# Minibinder variants against an Rrf2 family repressor

The target is an Rrf2 family nitric oxide-sensitive transcriptional repressor from Verrucomicrobiae.

Target sequence: MRLSLFSDYSLRVLMFAALKGEAFSLSEVAEAYSISRHHLVKVVNYLAKLGYLETRRGRGGGISLGMPAEEIRIGMVVRRTEDSPIIVECFDPQHNTCPINGSCRLKGALAQAVNAFYETLDRHTLSDLVAGNAGAGMKKQLLPKD

Starting binder sequence: MNAFELYDEYEELFEKIFEALKDDYIAAVQKKRREEGFSPSDYTDDEIEDWFMFILFEAFEAALEALLQ

The predicted pose of the binder on its target:
């Protein structure tokens, strides 16, 4: 199982925002992770539309968290940044060609596993991810001059 | 398919447009700021470039949305 690059970058930008604690530029977060600005601009724009980030034009502006880090559930972020939780054909009712779809116990087991994946992630907030010694270590790596 | 998903298909075009226009945009903004009496050191070329990326992306997204009508 693999998260999309979009979800991966979304989580990275949110962690950067929480560690920074103040407004930052697209160039700053792009340099910190060695990711092109072109890849991150759509991520920042989408997260701002969702309210997880905010952007302010002009002097003293930039990108910052749009809501408290302790209110940002990681499983919800992944749900909103992944197109679909379709890991097998039978989760897609529009493209499912499986002849046993109506009685398949495997489909039920897989649905339960997908739910458990998101429930596990939802036990963590963005604040939890950046707290303590782990947060201090990440801050040193991502924000060496701040 | 929405404009956001369509952006992935046109990302190279977006990059080309940004690179082709960014210097002209920065020069125009700095010229207007000088005409209004602002110091060039008050708003750097790098800050203007970063904002151009967002402005251009929003215009590009709107143009892509028009294609989906």
């Amino acid at each position: 199982m693999r998260l999309s690059l979009f979800s991966d970058y979304s989580l990275r930008v949110l962690m950067f925002a929480a560690l920074k604690g103040e407004a930052f530029s697209l160039s700053e977060v792009a340099e910190a992770y060695s990711i092109s600005r072109h890849h991150l601009v759509k991520v920042v724009n989408y997260l701002a539309k969702l309210g997880y980030l905010e952007t302010r034009r002009g002097r003293g502006g930039g990108i910052s968290l749009g809501m408290p880090a302790e209110e940002i559930r990681i499983g919800m972020v992944v749900r909103r940044t992944e197109d679909s939780p379709i890991i097998v054909e039978c989760f897609d009712p529009q493209h499912n060609t499986c002849p046993i779809n109506g009685s398949c116990r495997l489909k039920g087991a897989l649905a339960q596993a997908v739910n458990a994946f998101y429930e596990t992630l939802d036990r963590h907030t963005l604040s939890d991810l950046v707290a303590g010694n782990a947060g201090a270590g990440m801050k040193k790596q991502l924000l060496p001059k701040d | 398919m929405n404009a956001f998903e369509l952006y992935d298909e046109y990302e190279e075009l977006f990059e080309k447009i940004f690179e082709a226009l960014k210097d002209d945009y920065i020069a125009a903004v700095q010229k207007k700021r000088r005409e209004e009496g602002f110091s060039p050191s008050d708003y750097t070329d790098d800050e203007i470039e970063d904002w151009f990326m967002f402005i251009l992306f929003e215009a590009f997204e709107a143009a892509l949305e028009a294609l989906l009508q």

All structures and outcomes here are computed predictions, and none has been confirmed by experiment.

## The binder's helices

Problem: What does E11N/F57Q, with one mutation in each helix, do to the starting design?

Solution: Predicted binding is weaker, and the start remains the working design. Binder Glu11 originally hydrogen-bonds to target His39, while Phe57 rests against target Val41, Lys42 and Asn45. The candidate cannot be placed reliably on the target, so its contacts are unknown, and neither mutation can be blamed alone.

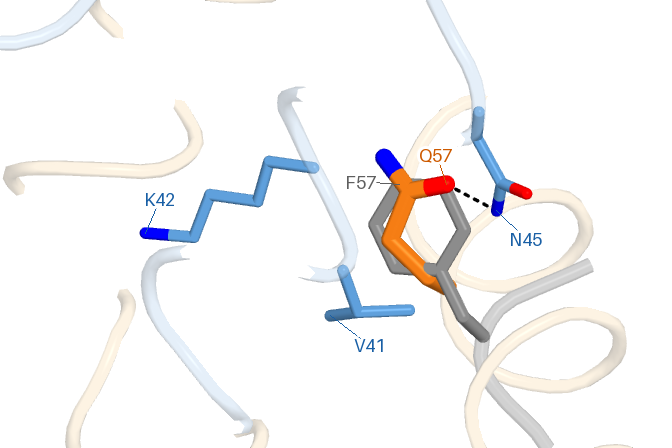
F57Q beside target Val41, Lys42 and Asn45, with the old side chain gray, the new one orange and target residues blue. Each close-up shows one of several predicted models, with close polar atoms joined by dashes; some don't hold up in repeat predictions, and the text doesn't count them.

Problem: How does F4Y, which adds a hydroxyl early in helix 1, fare?

Solution: It brings a large predicted gain and enters the working design. Binder Phe4 touches target Phe6, whereas Tyr4 lies against target Lys42, Asn45 and Tyr46. It hydrogen-bonds to target Asn45 and Lys49, and through its backbone to Lys42. A ring with a polar tip probably suits this helix surface, which offers both packing and hydrogen-bond partners.

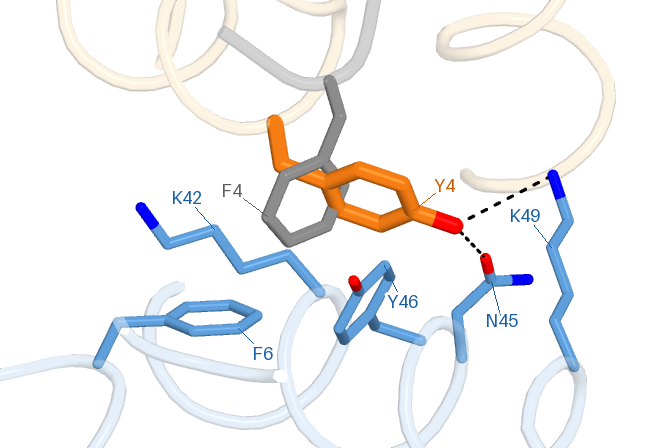
F4Y with target Phe6, Lys42, Asn45, Tyr46 and Lys49.

Problem: What happens when M53F puts a ring into helix 2?

Solution: Computed binding holds level, and the binder keeps Met53. Either side chain contacts target Leu26, Arg37, His38 and Val41, although some hydrogen bonds from helix 1 shift or disappear. The patch seems to accept more than one large nonpolar shape.

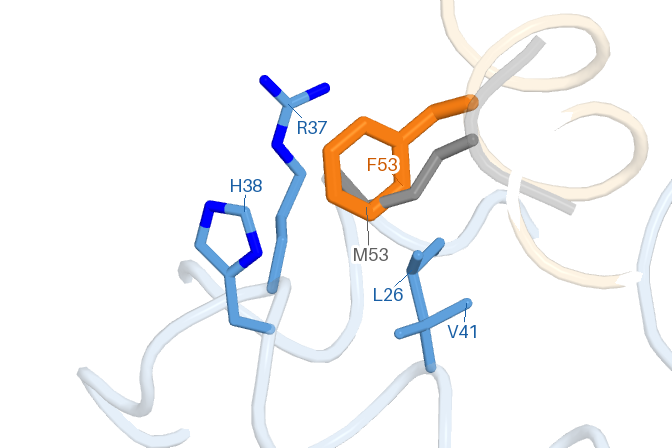
M53F among target Leu26, Arg37, His38 and Val41.

## The binder's loop and flanking helices

Problem: What follows from D42E/D50V, in the loop and helix 2?

Solution: Predicted affinity is about the same, and neither mutation is kept. Binder Asp42 forms a salt bridge with target Arg59, while Asp50 pairs with target Arg37 and hydrogen-bonds to Ser27. Their replacements only graze these partners. Those polar links may be dispensable, or new contacts elsewhere, such as binder Phe54 with target Thr55, may compensate.

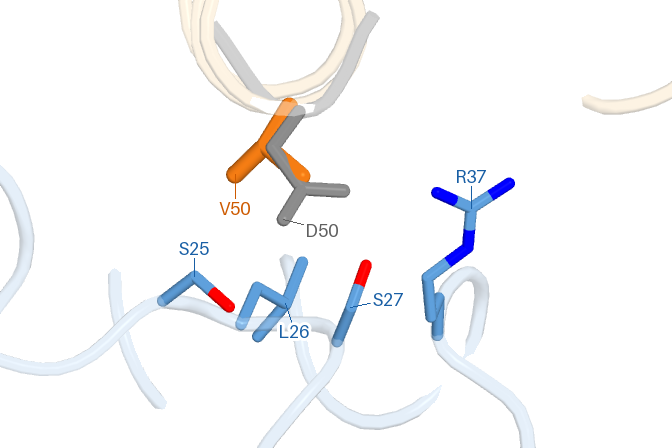
D50V near target Ser25, Leu26, Ser27 and Arg37.

Problem: How does D50H/F57D, entirely within helix 2, compare with the working design?

Solution: The calculation strongly disfavors it, and it is set aside. The mutations remove the carboxylate that engages target Ser27 and Arg37 and the ring that covers target Val41. No trustworthy arrangement of the complex emerges, and this candidate cannot separate the two effects.

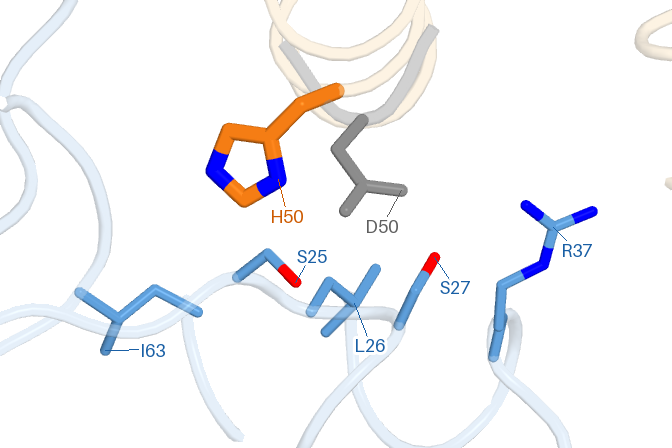
D50H with target Ser25, Leu26, Ser27, Arg37 and Ile63.

Problem: What is the effect of F14V/E61T, which shortens a side chain in each helix?

Solution: Computed binding goes down sharply, so both are dropped. Binder Phe14 reaches target His38 and Val41, but Val14 reaches only His38. Binder Thr61 loses the salt bridge from Glu61 to target Lys49. Either loss could matter, as could placing beta-branched residues in helices.

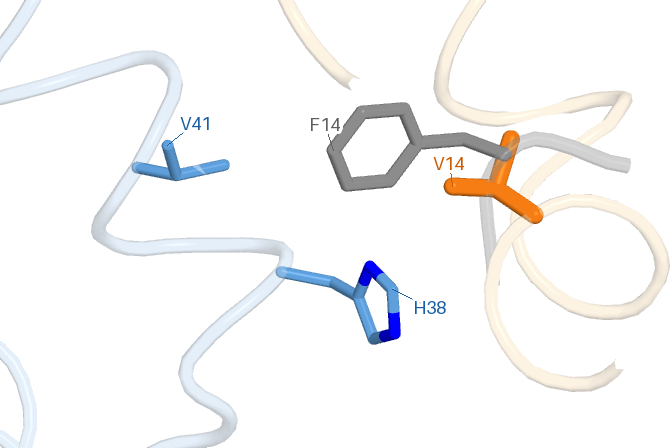
F14V beside target His38 and Val41.

Problem: Does Y43M, in the loop, alter the prediction?

Solution: Predicted binding hardly moves, and Tyr43 stays in the binder. Tyrosine lies against target Gly58 and Arg59, while methionine meets only Gly58. The ring's contact with target Arg59 appears to add little.

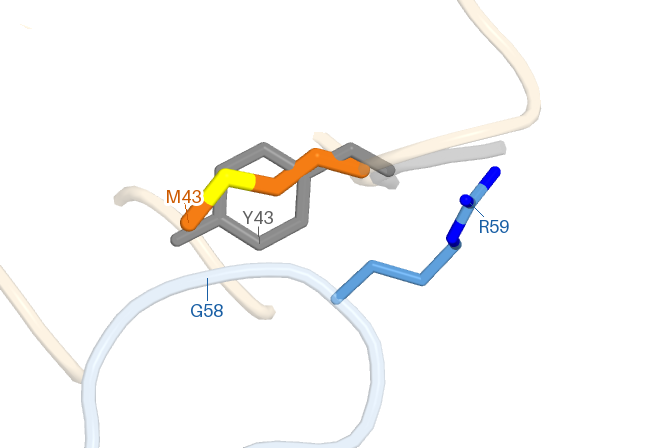
Y43M next to target Gly58 and Arg59.

Problem: What comes of W51D, which trades a bulky ring in helix 2 for a small acid?

Solution: Predicted affinity is higher, and Asp51 joins Tyr4 in the working design. Binder Trp51 lies along target Thr55, Arg56 and Arg57. Aspartate keeps contact with target Arg57 and hydrogen-bonds to the backbone of Gly58. Binder Phe18 and Ile55 also come to touch target Arg37 and Arg57, respectively. A compact acid plausibly suits this arginine-rich loop.

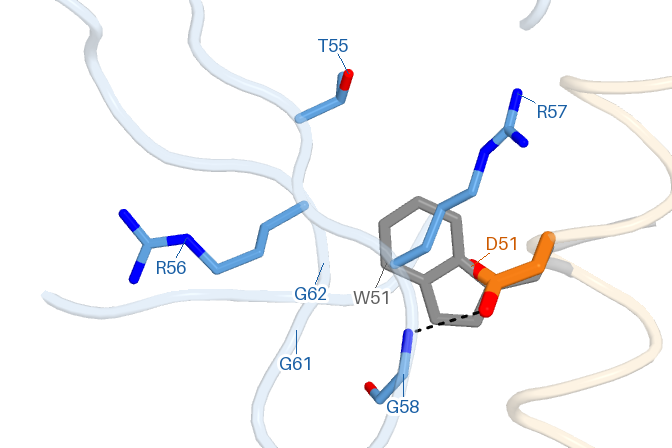
W51D with target Thr55, Arg56, Arg57 and Gly58.

## Around target His38 and Lys42

Problem: How does the opposite exchange, D8W, fare in helix 1?

Solution: The result is a large predicted loss, and the binder retains Asp8. Tryptophan still touches target Lys42 but cannot reproduce aspartate's salt bridge to it. Binder Phe18 also loses contact with target Arg37. Charge pairing seems to matter more here than added surface.

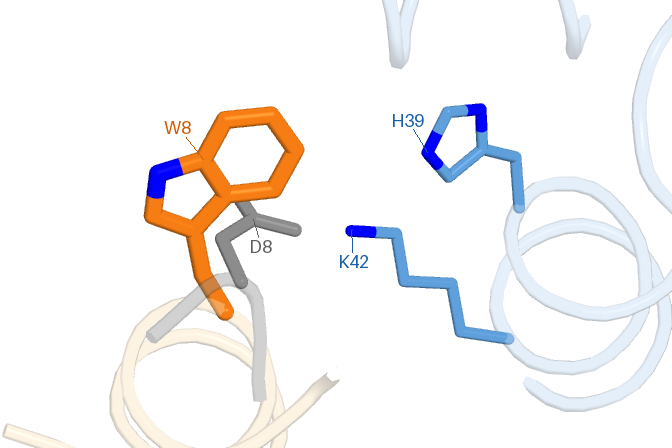
D8W beside target His39 and Lys42.

Problem: What does F18H/E49D, spanning both helices, do?

Solution: The pair is favored by the calculation, and both mutations are carried forward. Binder Phe18 leans on target Arg37, whereas His18 contacts and hydrogen-bonds to target His38. Binder Asp49 preserves Glu49's salt bridge to target Arg37 with a shorter reach. The new hydrogen bond may help, although binder Glu11 loses its own to that histidine, and neither mutation can take sole credit.

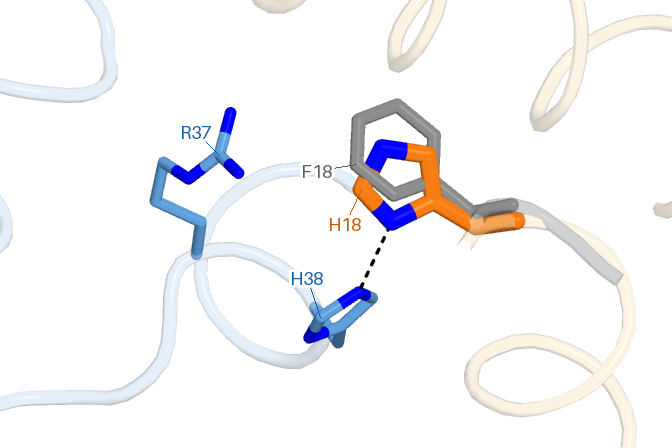
F18H near target Arg37 and His38.

Problem: What happens when E15T removes a charge from helix 1?

Solution: Computed binding is essentially unchanged, and Glu15 remains in the binder. Both side chains touch target His38, which suggests that this contact does not depend on a negative charge.

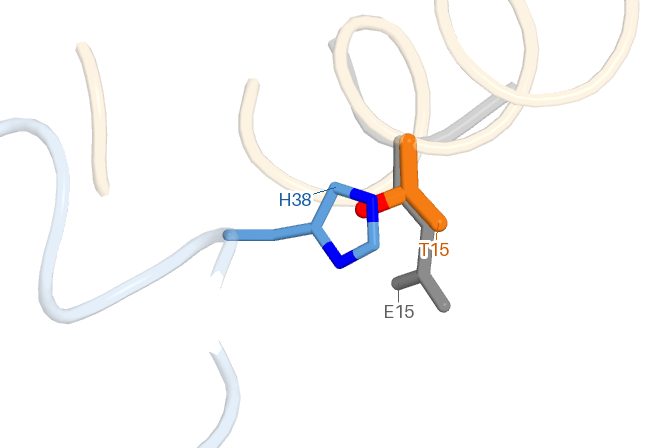
E15T next to target His38.

Problem: How does F57W, which enlarges a ring in helix 2, compare?

Solution: Predicted affinity is lower, so the binder keeps Phe57. Tryptophan meets the same target residues, Val41, Lys42 and Asn45. However, binder Tyr4 loses its backbone hydrogen bond to target Lys42, and binder Glu11 no longer rests against target His38. The larger ring may nudge helix 1 out of position.

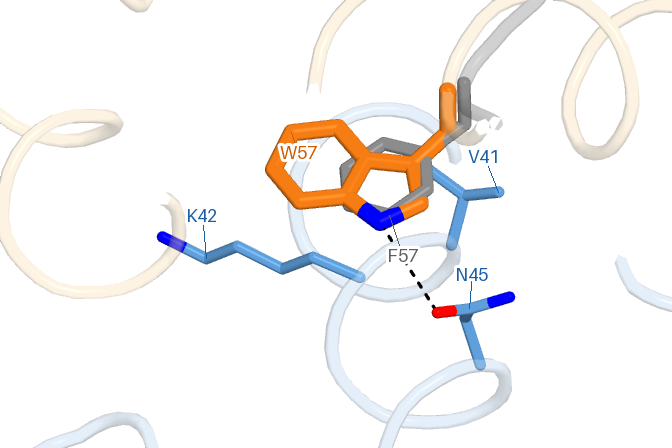
F57W against target Val41, Lys42 and Asn45.

Problem: What is the effect of Y7L/I55K, in helices 1 and 2 respectively?

Solution: Predicted binding is much weaker, and the candidate is discarded. Binder Leu7 retains Tyr7's contact with target Lys42 but lacks its hydrogen bond to the backbone of target His38. Binder Lys55 touches target Arg57 as isoleucine does, while bringing like charges together. Either change could contribute.

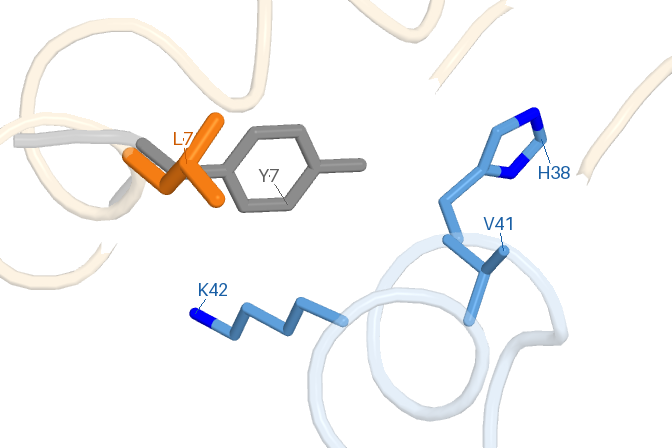
Y7L with target His38, Val41 and Lys42.

## Target Arg57 and the helix bearing Asn45

Problem: Does I55L, which moves a side-chain branch in helix 2, make a difference?

Solution: The calculation shows no clear preference, and the binder keeps Ile55. Both isomers lie against target Arg57, so the exact branching seems unimportant. Binder Glu5 gains a contact with target Asp83 without evident benefit.

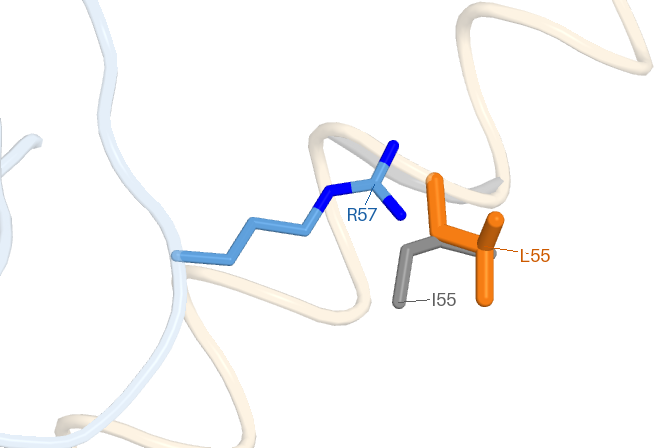
I55L beside target Arg57.

Problem: What follows from D51S/F54L, about a turn apart in helix 2?

Solution: Predicted affinity stays roughly where it is, and the working design is unchanged. Binder Ser51 loses the hydrogen bond to target Gly58 and only brushes Arg57. Binder Phe54 contacts target Leu26, Val41, Val44 and Ile63, of which leucine keeps just Val44. Binder Asp50 gains a hydrogen bond to target Ser25, but the contacts do not readily explain why so much is lost at so little cost.

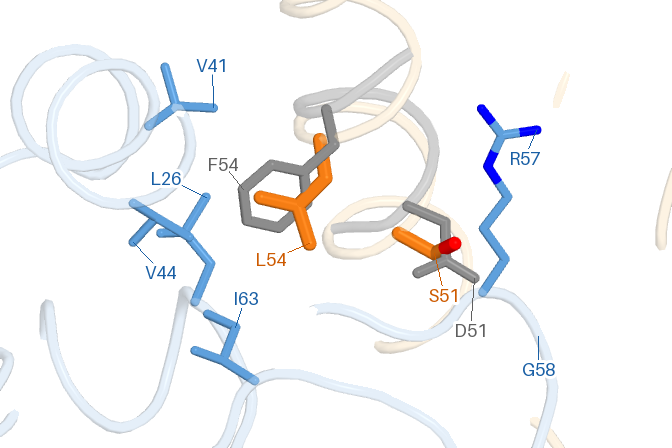
D51S/F54L with target Leu26, Val41, Val44, Arg57, Gly58 and Ile63.

Problem: What does F57D, in helix 2, do on its own?

Solution: Computed binding goes down steeply, and the mutation is not kept. Binder Asp57 still touches target Val41 and Lys42 and now hydrogen-bonds to Asn45. Yet binder Tyr4 loses its hydrogen bonds to target Lys42 and Asn45, as does binder Tyr7 to target His38. Together with F57W, this suggests that phenylalanine has the size and nonpolar character to keep helix 1 well seated.

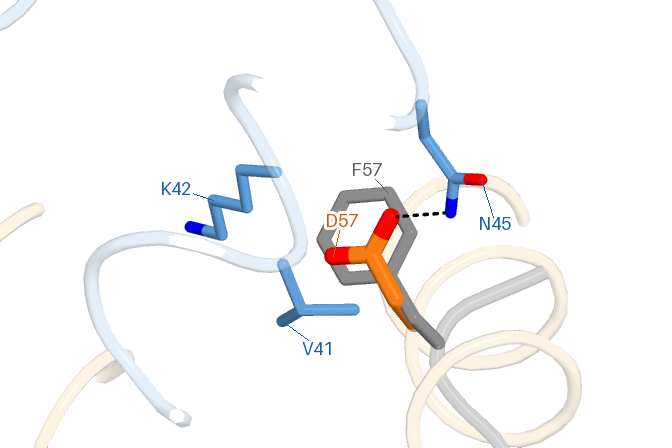
F57D among target Val41, Lys42 and Asn45.

Problem: How does E58A, which trims an acid in helix 2 to a methyl group, fare?

Solution: There is no appreciable predicted change, and the binder retains Glu58. Its salt bridge with target Arg57 disappears, and alanine makes no lasting contact with the target. That charge pair appears to contribute little.

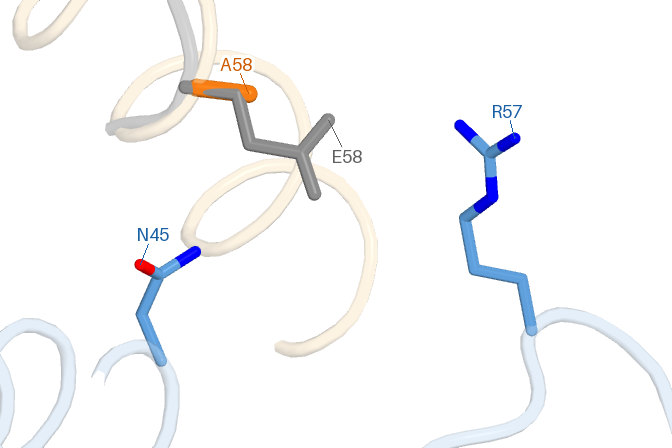
E58A near target Asn45 and Arg57.

Problem: What about E58P at the same position?

Solution: This candidate is disfavored by the calculation and set aside. Binder Pro58 gives up the bridge to target Arg57 and only skims target Asn45. Since alanine loses that bridge without penalty, the likelier cause is proline's backbone, which lacks an amide hydrogen and tends to distort helices.

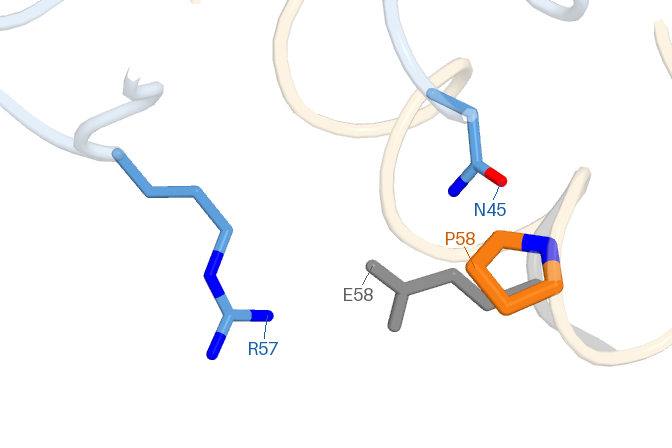
E58P near target Asn45 and Arg57.

Problem: What happens with Y7L alone in helix 1?

Solution: A large predicted loss follows, and Tyr7 stays in the binder. Tyrosine hydrogen-bonds to the backbone of target His38 and lies against Lys42, whereas leucine here holds no consistent target contact. Binder Tyr4 and Glu11 also lose interactions. Y7L is thus enough to account for the Y7L/I55K outcome, probably because leucine lacks tyrosine's reach and hydroxyl.

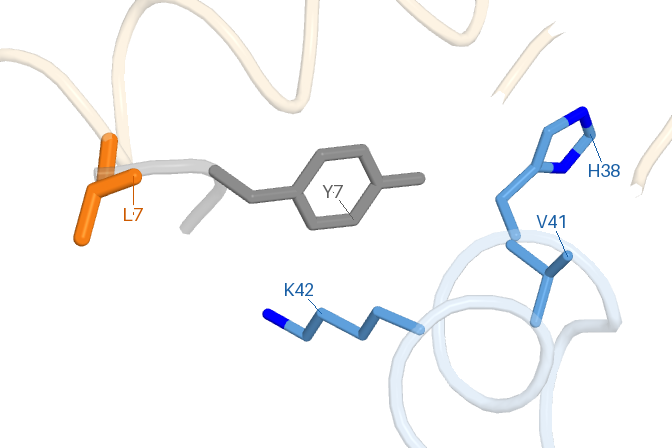
Y7L beside target His38, Val41 and Lys42.

## The whole interface

The best design overall carries F4Y/F18H/E49D/W51D. Its predicted binding is much stronger than that of the start, and its interface is modelled with confidence.

Final binder sequence: MNAYELYDEYEELFEKIHEALKDDYIAAVQKKRREEGFSPSDYTDDEIDDDFMFILFEAFEAALEALLQ

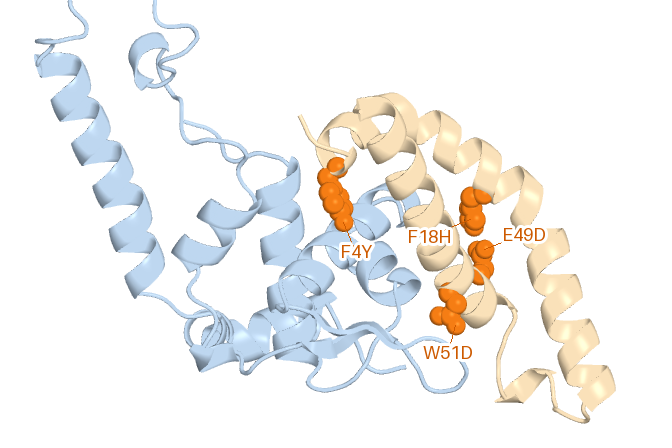
The final complex, with the target pale blue, the binder pale orange and the side chains that differ from the start as orange spheres.

The predictions favor a binder that covers the target helix from His38 to Lys49 with rings and well-placed polar groups. On the binder, that means tyrosines at 4 and 7 for packing and hydrogen bonds, an acid at 8 facing target Lys42, and phenylalanine at 57. Toward the target's Arg57 loop, they prefer aspartate to tryptophan at binder position 51. They also support binder His18 with Asp49, and Phe14 with Glu61, though only as pairs.

Binder positions 15, 43, 53 and 55 tolerate the single substitutions tried, and 58 accepts alanine. The predictions argue against leucine at 7, tryptophan at 8, a larger ring or an acid at 57, and proline at 58 within helix 2.